# A nanobody interface with a fimbrial protein from Vibrio galatheae

## The starting complex

The starting design is a 119-residue nanobody (VHH) directed at a fimbrial protein from Vibrio galatheae. All structures and effects described here are computed, with each mutant judged from its predicted complex and none tested at the bench.

Target sequence: MCLATTNVYASSDGSITFVGALTEPTCNVSINGQGTNATIRLPSVSARSLAAPGETAGATAFSFSLTDCVGSMNTASAFFEAGSAVDLRSGRLINSGTANNVSLQLRDGSALANVIKVGSAEQVEALTYVDVSSGSADLTYVVEYYAEEMTTPGVVSSTVTYSIQYK

Starting nanobody: EVQLVESGGGLVQPGGSLRLSCAASGFTFSDYSMSWVRQAPGKGLEWVSYIIDSGDLTNYADSVKGRFTISRDNSKNTLYLQMNSLRAEDTASYYCARGDSPDTRGGVWGQGTLVTVSS

Co-folded model of the target and the binder:
């Protein structure tokens, strides 16, 4: 089981920080080439594109590069942890920025119709596991703006911690 | 008015190719992910392919992987589906949709274009 620590930072257009700690190293992890902690920047979108509940916009891919994998393991997935920036009822990330009525939603990049319920143990069964038996793999996810209600302009920022689940 | 208009369908022999287009208007096309769905005669809607806003990430249903290619040109507000190696089971009405599904979740989708694959 990995312990994760959270780094706090600020961003202009939206960001997610991932922090992990491993007691049994299995793969090296780098997210979008930024090491184990990354900032993912979403594009600026019009609040008019997020005018009604359930609308999404600004979908942005990010990837975990797993390398130098050691040990007897076949497949891997990220697990996005519960925390203070996670709304456990919805599984979305809470905006700490100034924009109102907007959250961040994650999707499985290997099955984009599959919305990730952050913080939920359902992820263990629901997310795509990628073969790491060759010693490396990429895990791809998508983050997007999600309208909880009619949104207002402003900064969107959030954080989430993660671990890597092996099968 | 928000509008999606599909075109490019028609009759084609098995093994043939078609390219579908979807012209978008009335909204900021580049802000949204897009999908193709299809409906075979007498069947429900089947998701075919998905592309995120930027075009950098795509997914396909297993039944079309390796044969179909989704793409978009955000400067022309147009979504495309290149369909190669067509099979009789690809016969369906094809719809483009804003987002991951056309059916109930804020569904913005077109009138469809019919593809018939017949020998």
């Amino acid at each position: 089981m990995c312990l994760a620590t959270t780094n706090v930072y600020a961003s202009s257009d939206g960001s997610i920080t991932f922090v992990g700690a491993l007691t049994e190293p299995t793969c090296n992890v780098s997210i979008n080439g930024q090491g184990t902690n990354a900032t993912i920047r979403l594009p600026s979108v019009s609040a008019r594109s997020l005018a009604a509940p359930g609308e999404t916009a600004g979908a942005t891919a990010f990837s975990f590069s797993l390398t130098d994998c050691v040990g007897s393991m076949n497949t891997a997935s990220a697990f996005f942890e519960a925390g203070s920036a996670v709304d456990l009822r919805s599984g979305r990330l809470i905006n700490s920025g100034t924009a109102n009525n907007v959250s961040l939603q994650l999707r499985d990049g290997s099955a984009l119709a599959n919305v990730i319920k952050v913080g939920s143990a359902e992820q263990v069964e629901a997310l795509t596991y990628v073969d790491v038996s060759s010693g490396s793999a990429d895990l791809t996810y998508v983050v997007e703006y999600y309208a909880e209600e009619m949104t207002t302009p402003g900064v969107v920022s959030s954080t989430v911690t993660y671990s890597i689940q092996y099968k | 008015e928000v509008q999606l208009v599909e075109s490019g369908g028609g009759l084609v022999q098995p093994g043939g190719s078609l390219r579908l287009s979807c012209a978008a208007s009335g909204f900021t096309f580049s802000d949204y992910s897009m999908s193709w769905v299809r409906q075979a005669p007498g069947k429900g809607l089947e998701w075919v392919s998905y592309i995120i806003d930027s075009g950098d990430l795509t997914n396909y249903a297993d039944s079309v992987k390796g044969r179909f290619t989704i793409s978009r040109d955000n400067s022309k507000n147009t979504l495309y589906l290149q369909m190669n190696s067509l099979r009789a089971e690809d016969t369906a009405s094809y719809y483009c949709a804003r987002g991951d599904s056309p059916d109930t979740r804020g569904g913005v989708w077109g009138q469809g274009t019919l593809v018939t694959v017949s020998s």

Numbering runs sequentially along each chain, without an antibody scheme. Residues belong to the nanobody unless marked as the target's.

In CDR1, Asp31 and Tyr32 both hydrogen-bond to target Ser49. In CDR2, Ile52 and Asp53 meet target Ala59, while Tyr50, Leu57 and Asn59 gather around target Leu112. In CDR3, Asp100 forms a salt bridge with target Arg107. Each mutant is built on and compared with the reference, the best design up to that point.

## CDR1 at target Ser49

Tyr32Gly removes a ring that lies against target Ser49 and hydrogen-bonds to its backbone. The mutant ranks worse. It has no reliably predicted placement, perhaps because glycine both gives up the contact and loosens the loop.

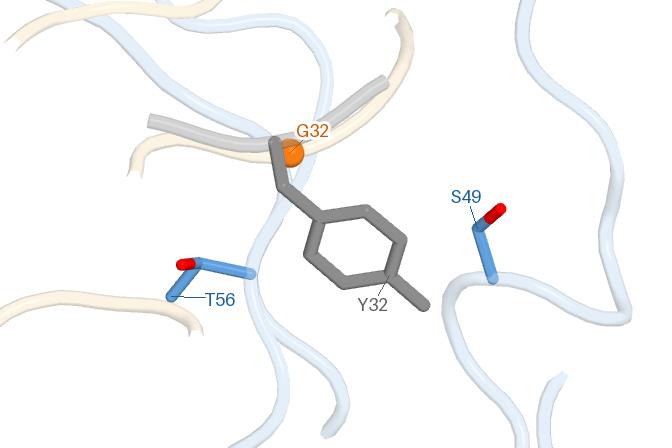
Tyr32Gly near target Ser49 and Thr56, with the old side chain in gray, the new one in orange and target residues in blue. Only one of the repeated predictions is pictured each time, with dashes for its possible hydrogen bonds; the discussion ignores those that don't recur across predictions.

Tyr32His puts a smaller ring at the same contact with target Ser49. Predicted binding is improved, and His32 enters the reference. Histidine still touches target Ser49 but hydrogen-bonds to the backbone of target Thr56, while Asn59 gains contact with target Ala111. A compact polar ring probably fits this site better than tyrosine.

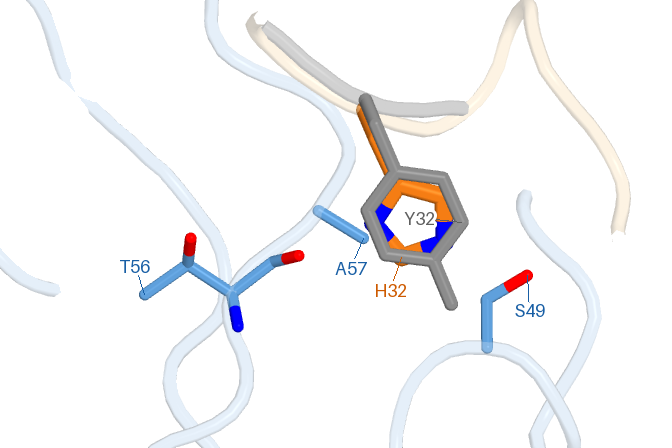
Tyr32His with target Ser49, Thr56 and Ala57.

## CDR2 and neighbouring CDR1

Ile52Leu reshapes a side chain nestled among target Ala59, Leu112 and Val142. This mutant ranks worse. Leucine keeps target Val142 and reaches target Ala61 but loses the other contacts, suggesting that the position of the branch matters in this hydrophobic patch.

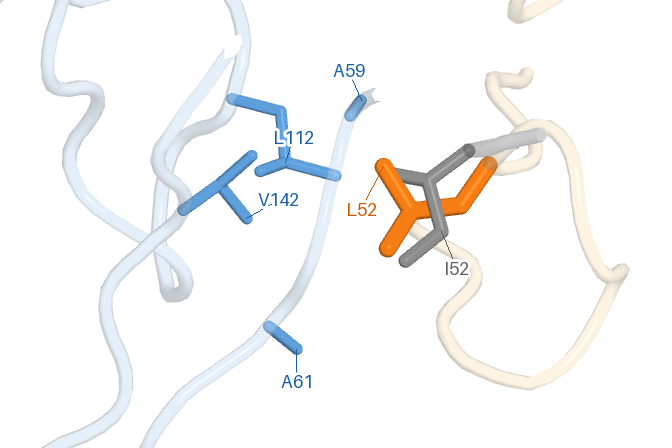
Ile52Leu with target Ala59, Ala61, Leu112 and Val142.

Ile52Met offers the same patch a longer, unbranched chain. Predicted binding is greatly reduced, and the docking becomes uncertain. Both replacements lack isoleucine's rigid branch next to the backbone, which may be what fits this surface.

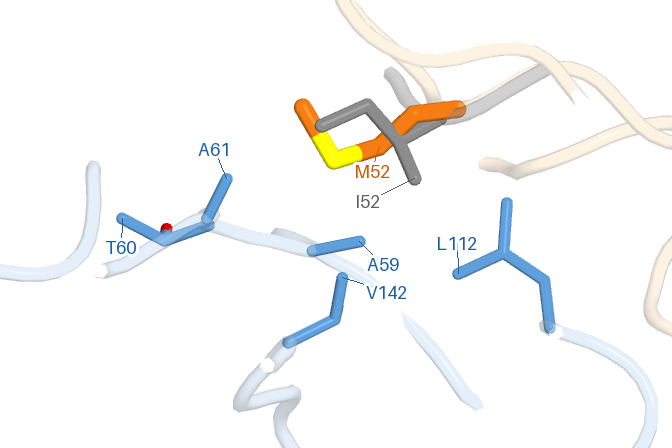
Ile52Met with target Ala59, Thr60, Ala61, Leu112 and Val142.

Thr28Asp+Asp31His+Asn59Glu spans both loops. Thr28 only grazes target Ser49, whereas Asp31 hydrogen-bonds to it and touches target Val45. Asn59 bonds to the backbone of target Ser110 and Leu112. The combination ranks far worse. Asp28 remains marginal, His31 contacts target Pro43 and Val45 but loses Ser49, and Glu59 loses the bond to target Ser110. Ile52 also leaves target Ala59. The lost polar contacts are plausible causes, though the swaps cannot be separated.

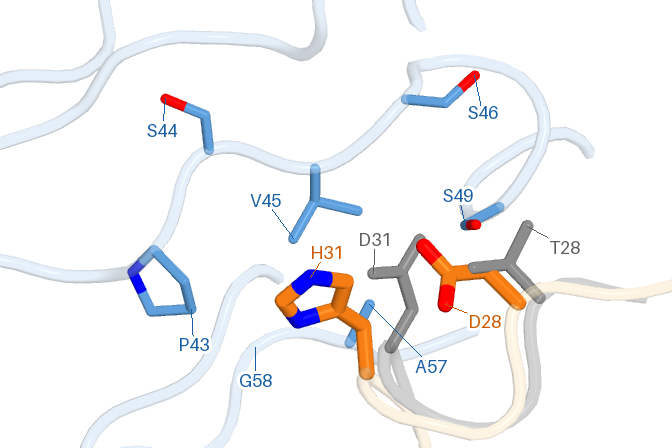
Asp31His and Thr28Asp with target Pro43, Val45, Ser46, Ser49 and Gly58.

In Asp53Ser+Thr58Ile, the old aspartate lies against target Gly58 and Ala59 and bonds to their backbone, while the threonine just brushes target Leu112. Predicted binding is improved, and both swaps are carried forward. Ser53 keeps only the bond to target Ala59, Ile58 stays peripheral, and Asn59 trades its bond to target Ser110 for one to Gly109. A small neutral hydroxyl may be easier to bury here than a carboxylate, but neither swap is isolated.

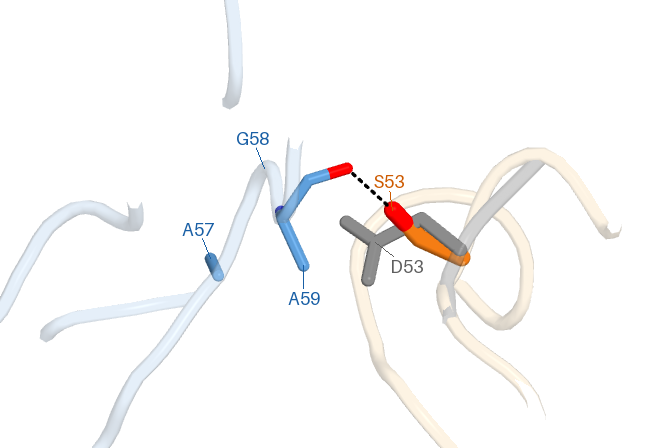
Asp53Ser with target Ala57, Gly58 and Ala59.

Leu57Ala+Asn59Val alters a leucine touching target Ala61, Gly109, Leu112 and Thr140, and an asparagine bonded to the backbone of target Gly109 and Leu112. The pair ranks far worse. Both new residues only skim the target, and Ile52 loses target Leu112, although Trp47 picks it up and Ile52 reaches target Thr60. Valine cannot replace the amide's hydrogen bonds, and the smaller alanine may add to the loss.

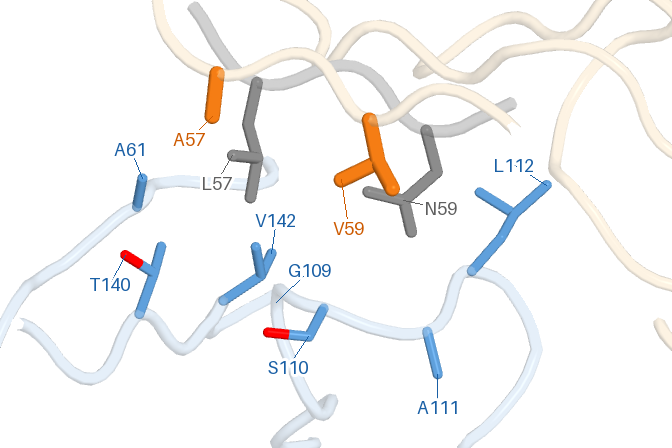
Asn59Val and Leu57Ala with target Ala61, Gly109, Ser110, Leu112 and Thr140.

## CDR3 and CDR2 around target Arg107

Asp100Phe replaces the salt-bridge partner of target Arg107 with an aromatic ring. The mutant ranks better and becomes the reference. Phe100 touches target Ala113 and keeps a backbone hydrogen bond to target Arg107. Tyr50 now contacts and bonds to that arginine, and Trp47 reaches target Ala113. The added packing appears to be worth more than the charge pair, which would have to compete with water.

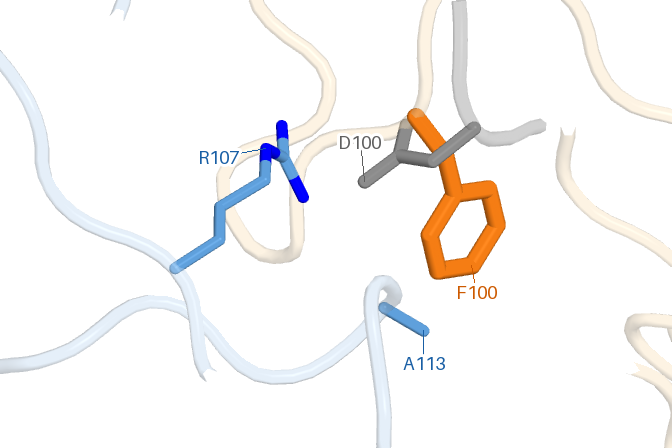
Asp100Phe with target Arg107 and Ala113.

Ser53Asp+Ile58Thr+Thr104Ser restores both original CDR2 residues and trims a CDR3 residue with no lasting target contact. Ser53 bonds to target Ala59, and Ile58 grazes target Leu112. Predicted binding is reduced. Asp53 regains its bond to target Gly58 and Asp31 adds one to target Ser46, but Trp47 loses target Ala113 and Tyr50 its bond to target Arg107. The result again fits a cost for burying an acid at position 53.

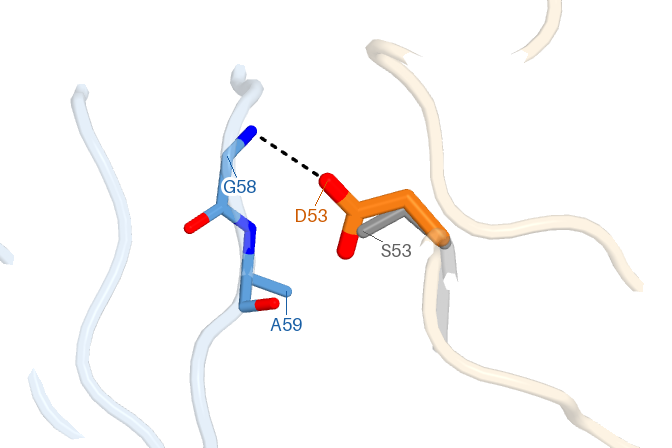
Ser53Asp with target Gly58 and Ala59.

Leu57Ala+Phe100Leu shrinks the residues that meet target Gly109, Leu112 and Thr140 on one side and target Arg107 and Ala113 on the other. Predicted binding is essentially unchanged, so the reference stays. Ala57 retains target Leu112, and Leu100 lies against target Arg107 and Leu112. Tyr50 and Trp47 lose their recent gains, while His32 adds a bond to target Ser49, possibly in compensation. Since Ala57 is tolerated here, Asn59Val becomes the likelier cause of the earlier drop, although the backgrounds differ.

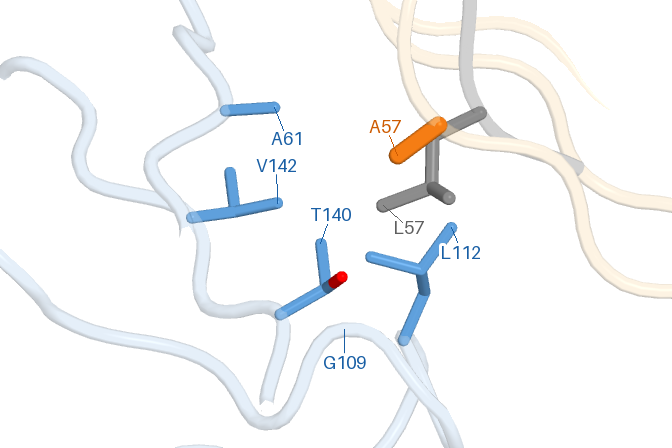
Leu57Ala with target Ala61, Gly109, Leu112, Thr140 and Val142.

## Contacts across the three loops

His32Gly+Asn59Leu+Arg105Val changes every CDR. His32 meets target Ser49 and Thr56, Asn59 bonds to the backbone of target Gly109, Ala111 and Leu112, and Arg105 touches target Pro53 close to target Arg92. This mutant ranks far worse. No dependable binding geometry emerges, in keeping with the earlier results for glycine at 32 and a nonpolar residue at 59. The effect of Val105 cannot be read separately.

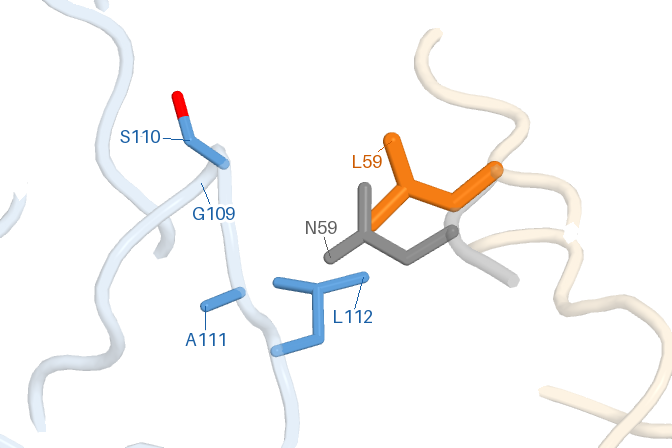
Asn59Leu with target Gly109, Ser110, Ala111 and Leu112.

Ser53Glu+Leu57Arg+Gly106Asn enlarges the serine bonded to target Ala59, the leucine beside target Leu112, and a glycine whose backbone bonds to target Pro53. Predicted binding is sharply reduced. All the new residues hydrogen-bond to target backbone, but Arg57 gives up target Leu112, Tyr50 loses target Arg107 and Trp47 loses target Ala113. Placing long charged chains against a largely nonpolar surface may cost more than those bonds return.

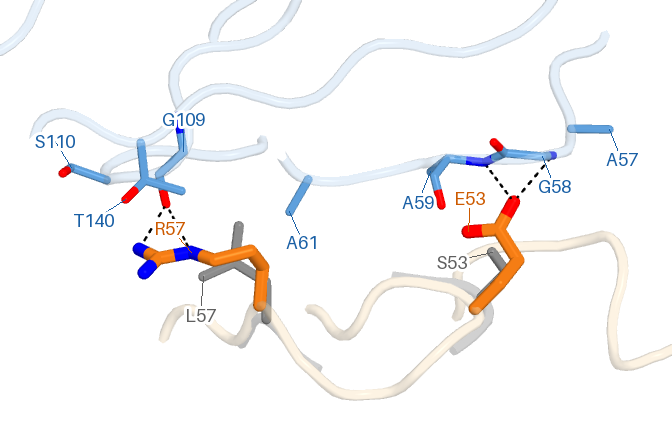
Leu57Arg and Ser53Glu with target Gly58, Ala59, Ala61, Gly109 and Thr140.

Leu57Ala+Phe100Leu+Pro102Ile repeats the earlier pair, near target Leu112 and Arg107, and also replaces a proline resting on target Val115. It ranks about level with the reference and is not retained. The nanobody shifts position: Ile102 finds no stable partner, and His32 bonds to target Ser49 instead of Thr56. Ala57 and Leu100 still touch target Leu112 and Arg107, respectively. The proline's contact seems dispensable in this setting.

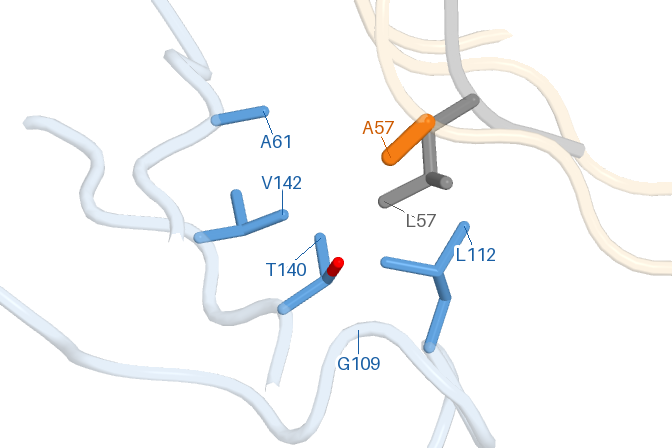
Leu57Ala with target Ala61, Gly109, Leu112, Thr140 and Val142.

Thr104Ser alone removes a methyl group from a residue with no persistent target contact. Predicted binding is unchanged, and the reference stands. Serine also stays clear of the target, which points to the CDR2 reversions as the cause of the loss in Ser53Asp+Ile58Thr+Thr104Ser.

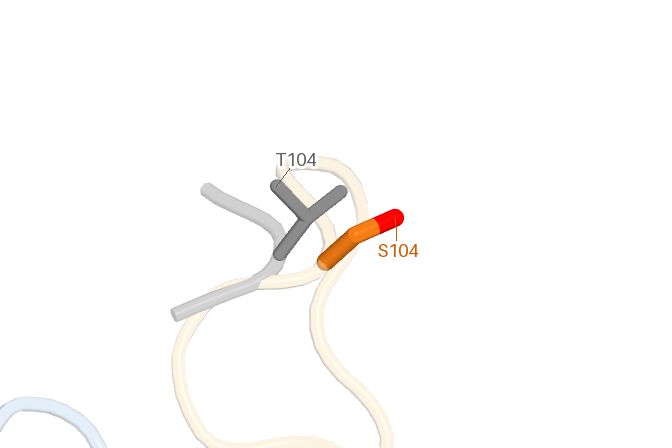
Thr104Ser, with no target residue close enough to be drawn.

Ile58Lys puts a charge where isoleucine lightly touches target Leu112. The ranking is about the same, so Ile58 remains. Lysine makes no consistent contact, and Phe100 loses target Ala113 at no evident cost. This tolerance suggests that Ser53 supplied most of the benefit of Asp53Ser+Thr58Ile.

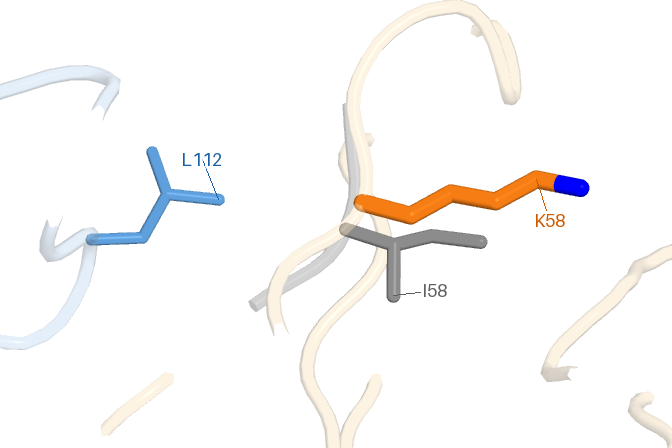
Ile58Lys with target Leu112.

Asp31Ser+Tyr50Leu+Arg98Phe replaces the aspartate bonded to target Ser49, the tyrosine spanning target Arg107, Leu112 and Ala113, and an arginine salt-bridged to target Glu55. Predicted binding is strongly reduced. The complex can no longer be placed with confidence, plausibly because several polar anchors change at once. Their individual shares are unknown.

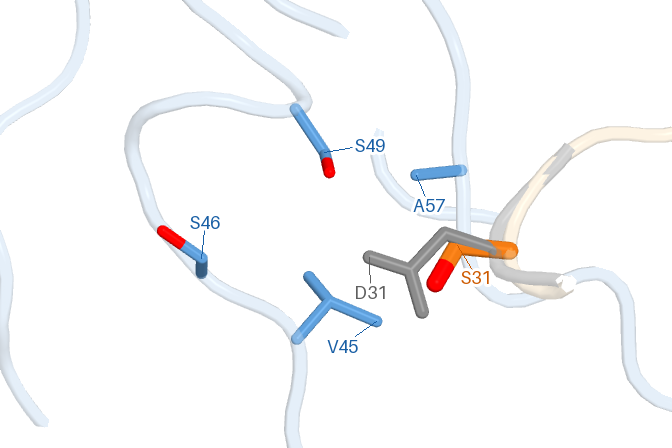
Asp31Ser, with the mutant laid onto the earlier design's pose, near target Val45, Ser46, Ser49 and Ala57.

## CDR3 and the target loop around Leu112

Ser101Ala+Thr104Ser+Arg105Asn is confined to CDR3. Of the old residues only Arg105 has a lasting contact, touching target Pro53 near the like charge of target Arg92. The mutant ranks better and is the new reference. None of the new residues holds a contact. Elsewhere, Asp31 bonds to target Ser46, Leu57 reaches target Ala61 and Phe100 settles against target Arg107, while Tyr50 loses that arginine and Trp47 loses target Ala113. Relief of charge repulsion is a reasonable inference, since Thr104Ser alone has no effect, but Ser101Ala may also contribute.

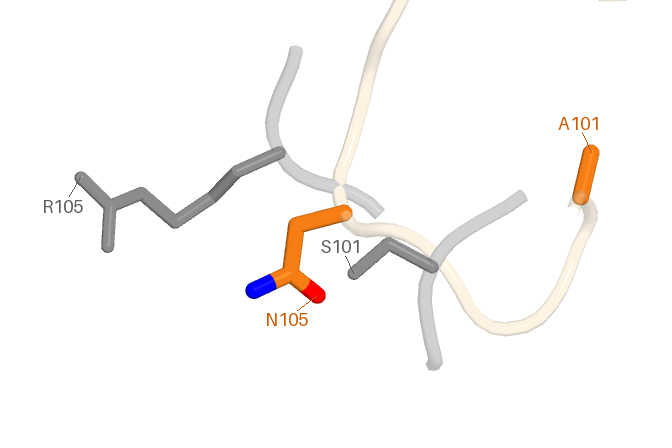
Arg105Asn and Ser101Ala, with the old binder laid onto the new pose and no target residue close enough to be drawn.

Asn59Ser+Phe100Glu+Asp103Thr alters the amide bonded to target Gly109 and Leu112, the ring against target Arg107 and Leu112, and an aspartate touching target Ala113. It ranks far worse. Ser59 loses the bond to target Gly109, Thr103 disengages and Tyr50 leaves target Ala113. Glu100 restores a salt bridge to target Arg107, which apparently cannot offset the lost packing and hydrogen bonding.

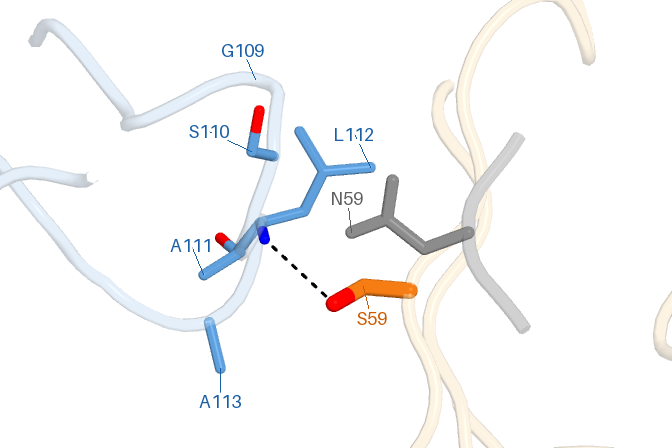
Asn59Ser with target Gly109, Ser110, Ala111, Leu112 and Ala113.

## The final complex

The best design carries Tyr32His+Asp53Ser+Thr58Ile+Asp100Phe+Ser101Ala+Thr104Ser+Arg105Asn. It ranks far better than the start, and its interface is predicted with confidence.

Final nanobody: EVQLVESGGGLVQPGGSLRLSCAASGFTFSDHSMSWVRQAPGKGLEWVSYIISSGDLINYADSVKGRFTISRDNSKNTLYLQMNSLRAEDTASYYCARGFAPDSNGGVWGQGTLVTVSS

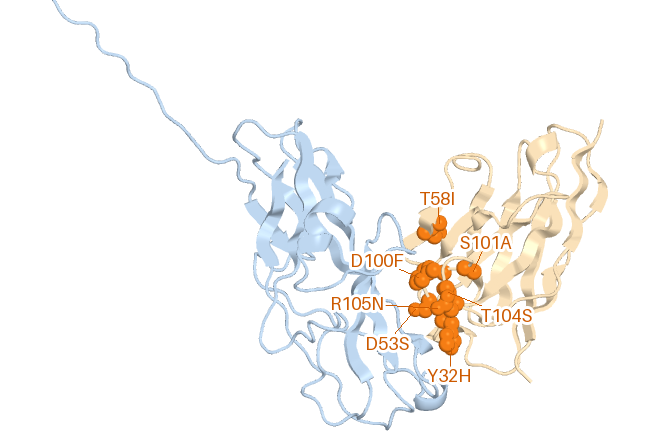
The whole final complex, with the target in pale blue, the nanobody in pale orange and side chains that differ from the start as orange spheres.

## What the target favors

The predictions favor hydrophobic packing around target Leu112, edged by hydrogen bonds to exposed target backbone. Tyr50, Ile52, Leu57 and Phe100 supply the packing. Position 52 prefers isoleucine to leucine or methionine. Position 100 does better with phenylalanine than with an acid, despite the neighbouring target Arg107, and leucine there is tolerated together with alanine at 57.

The polar contacts favor compact side chains: Asp31 and His32 at target Ser49, Ser53 at target Ala59, and Asn59 along the target loop from Gly109 to Leu112. Every mutant replacing Asp31 or Asn59 ranks far worse, though each also carries other swaps. Positions 58 and 104 accept the changes tried.

The predictions argue against glycine at 32 and, on the weaker evidence of combined swaps, against acids at 53, nonpolar residues at 59, arginine at 57 and a positive charge at 105 near target Arg92.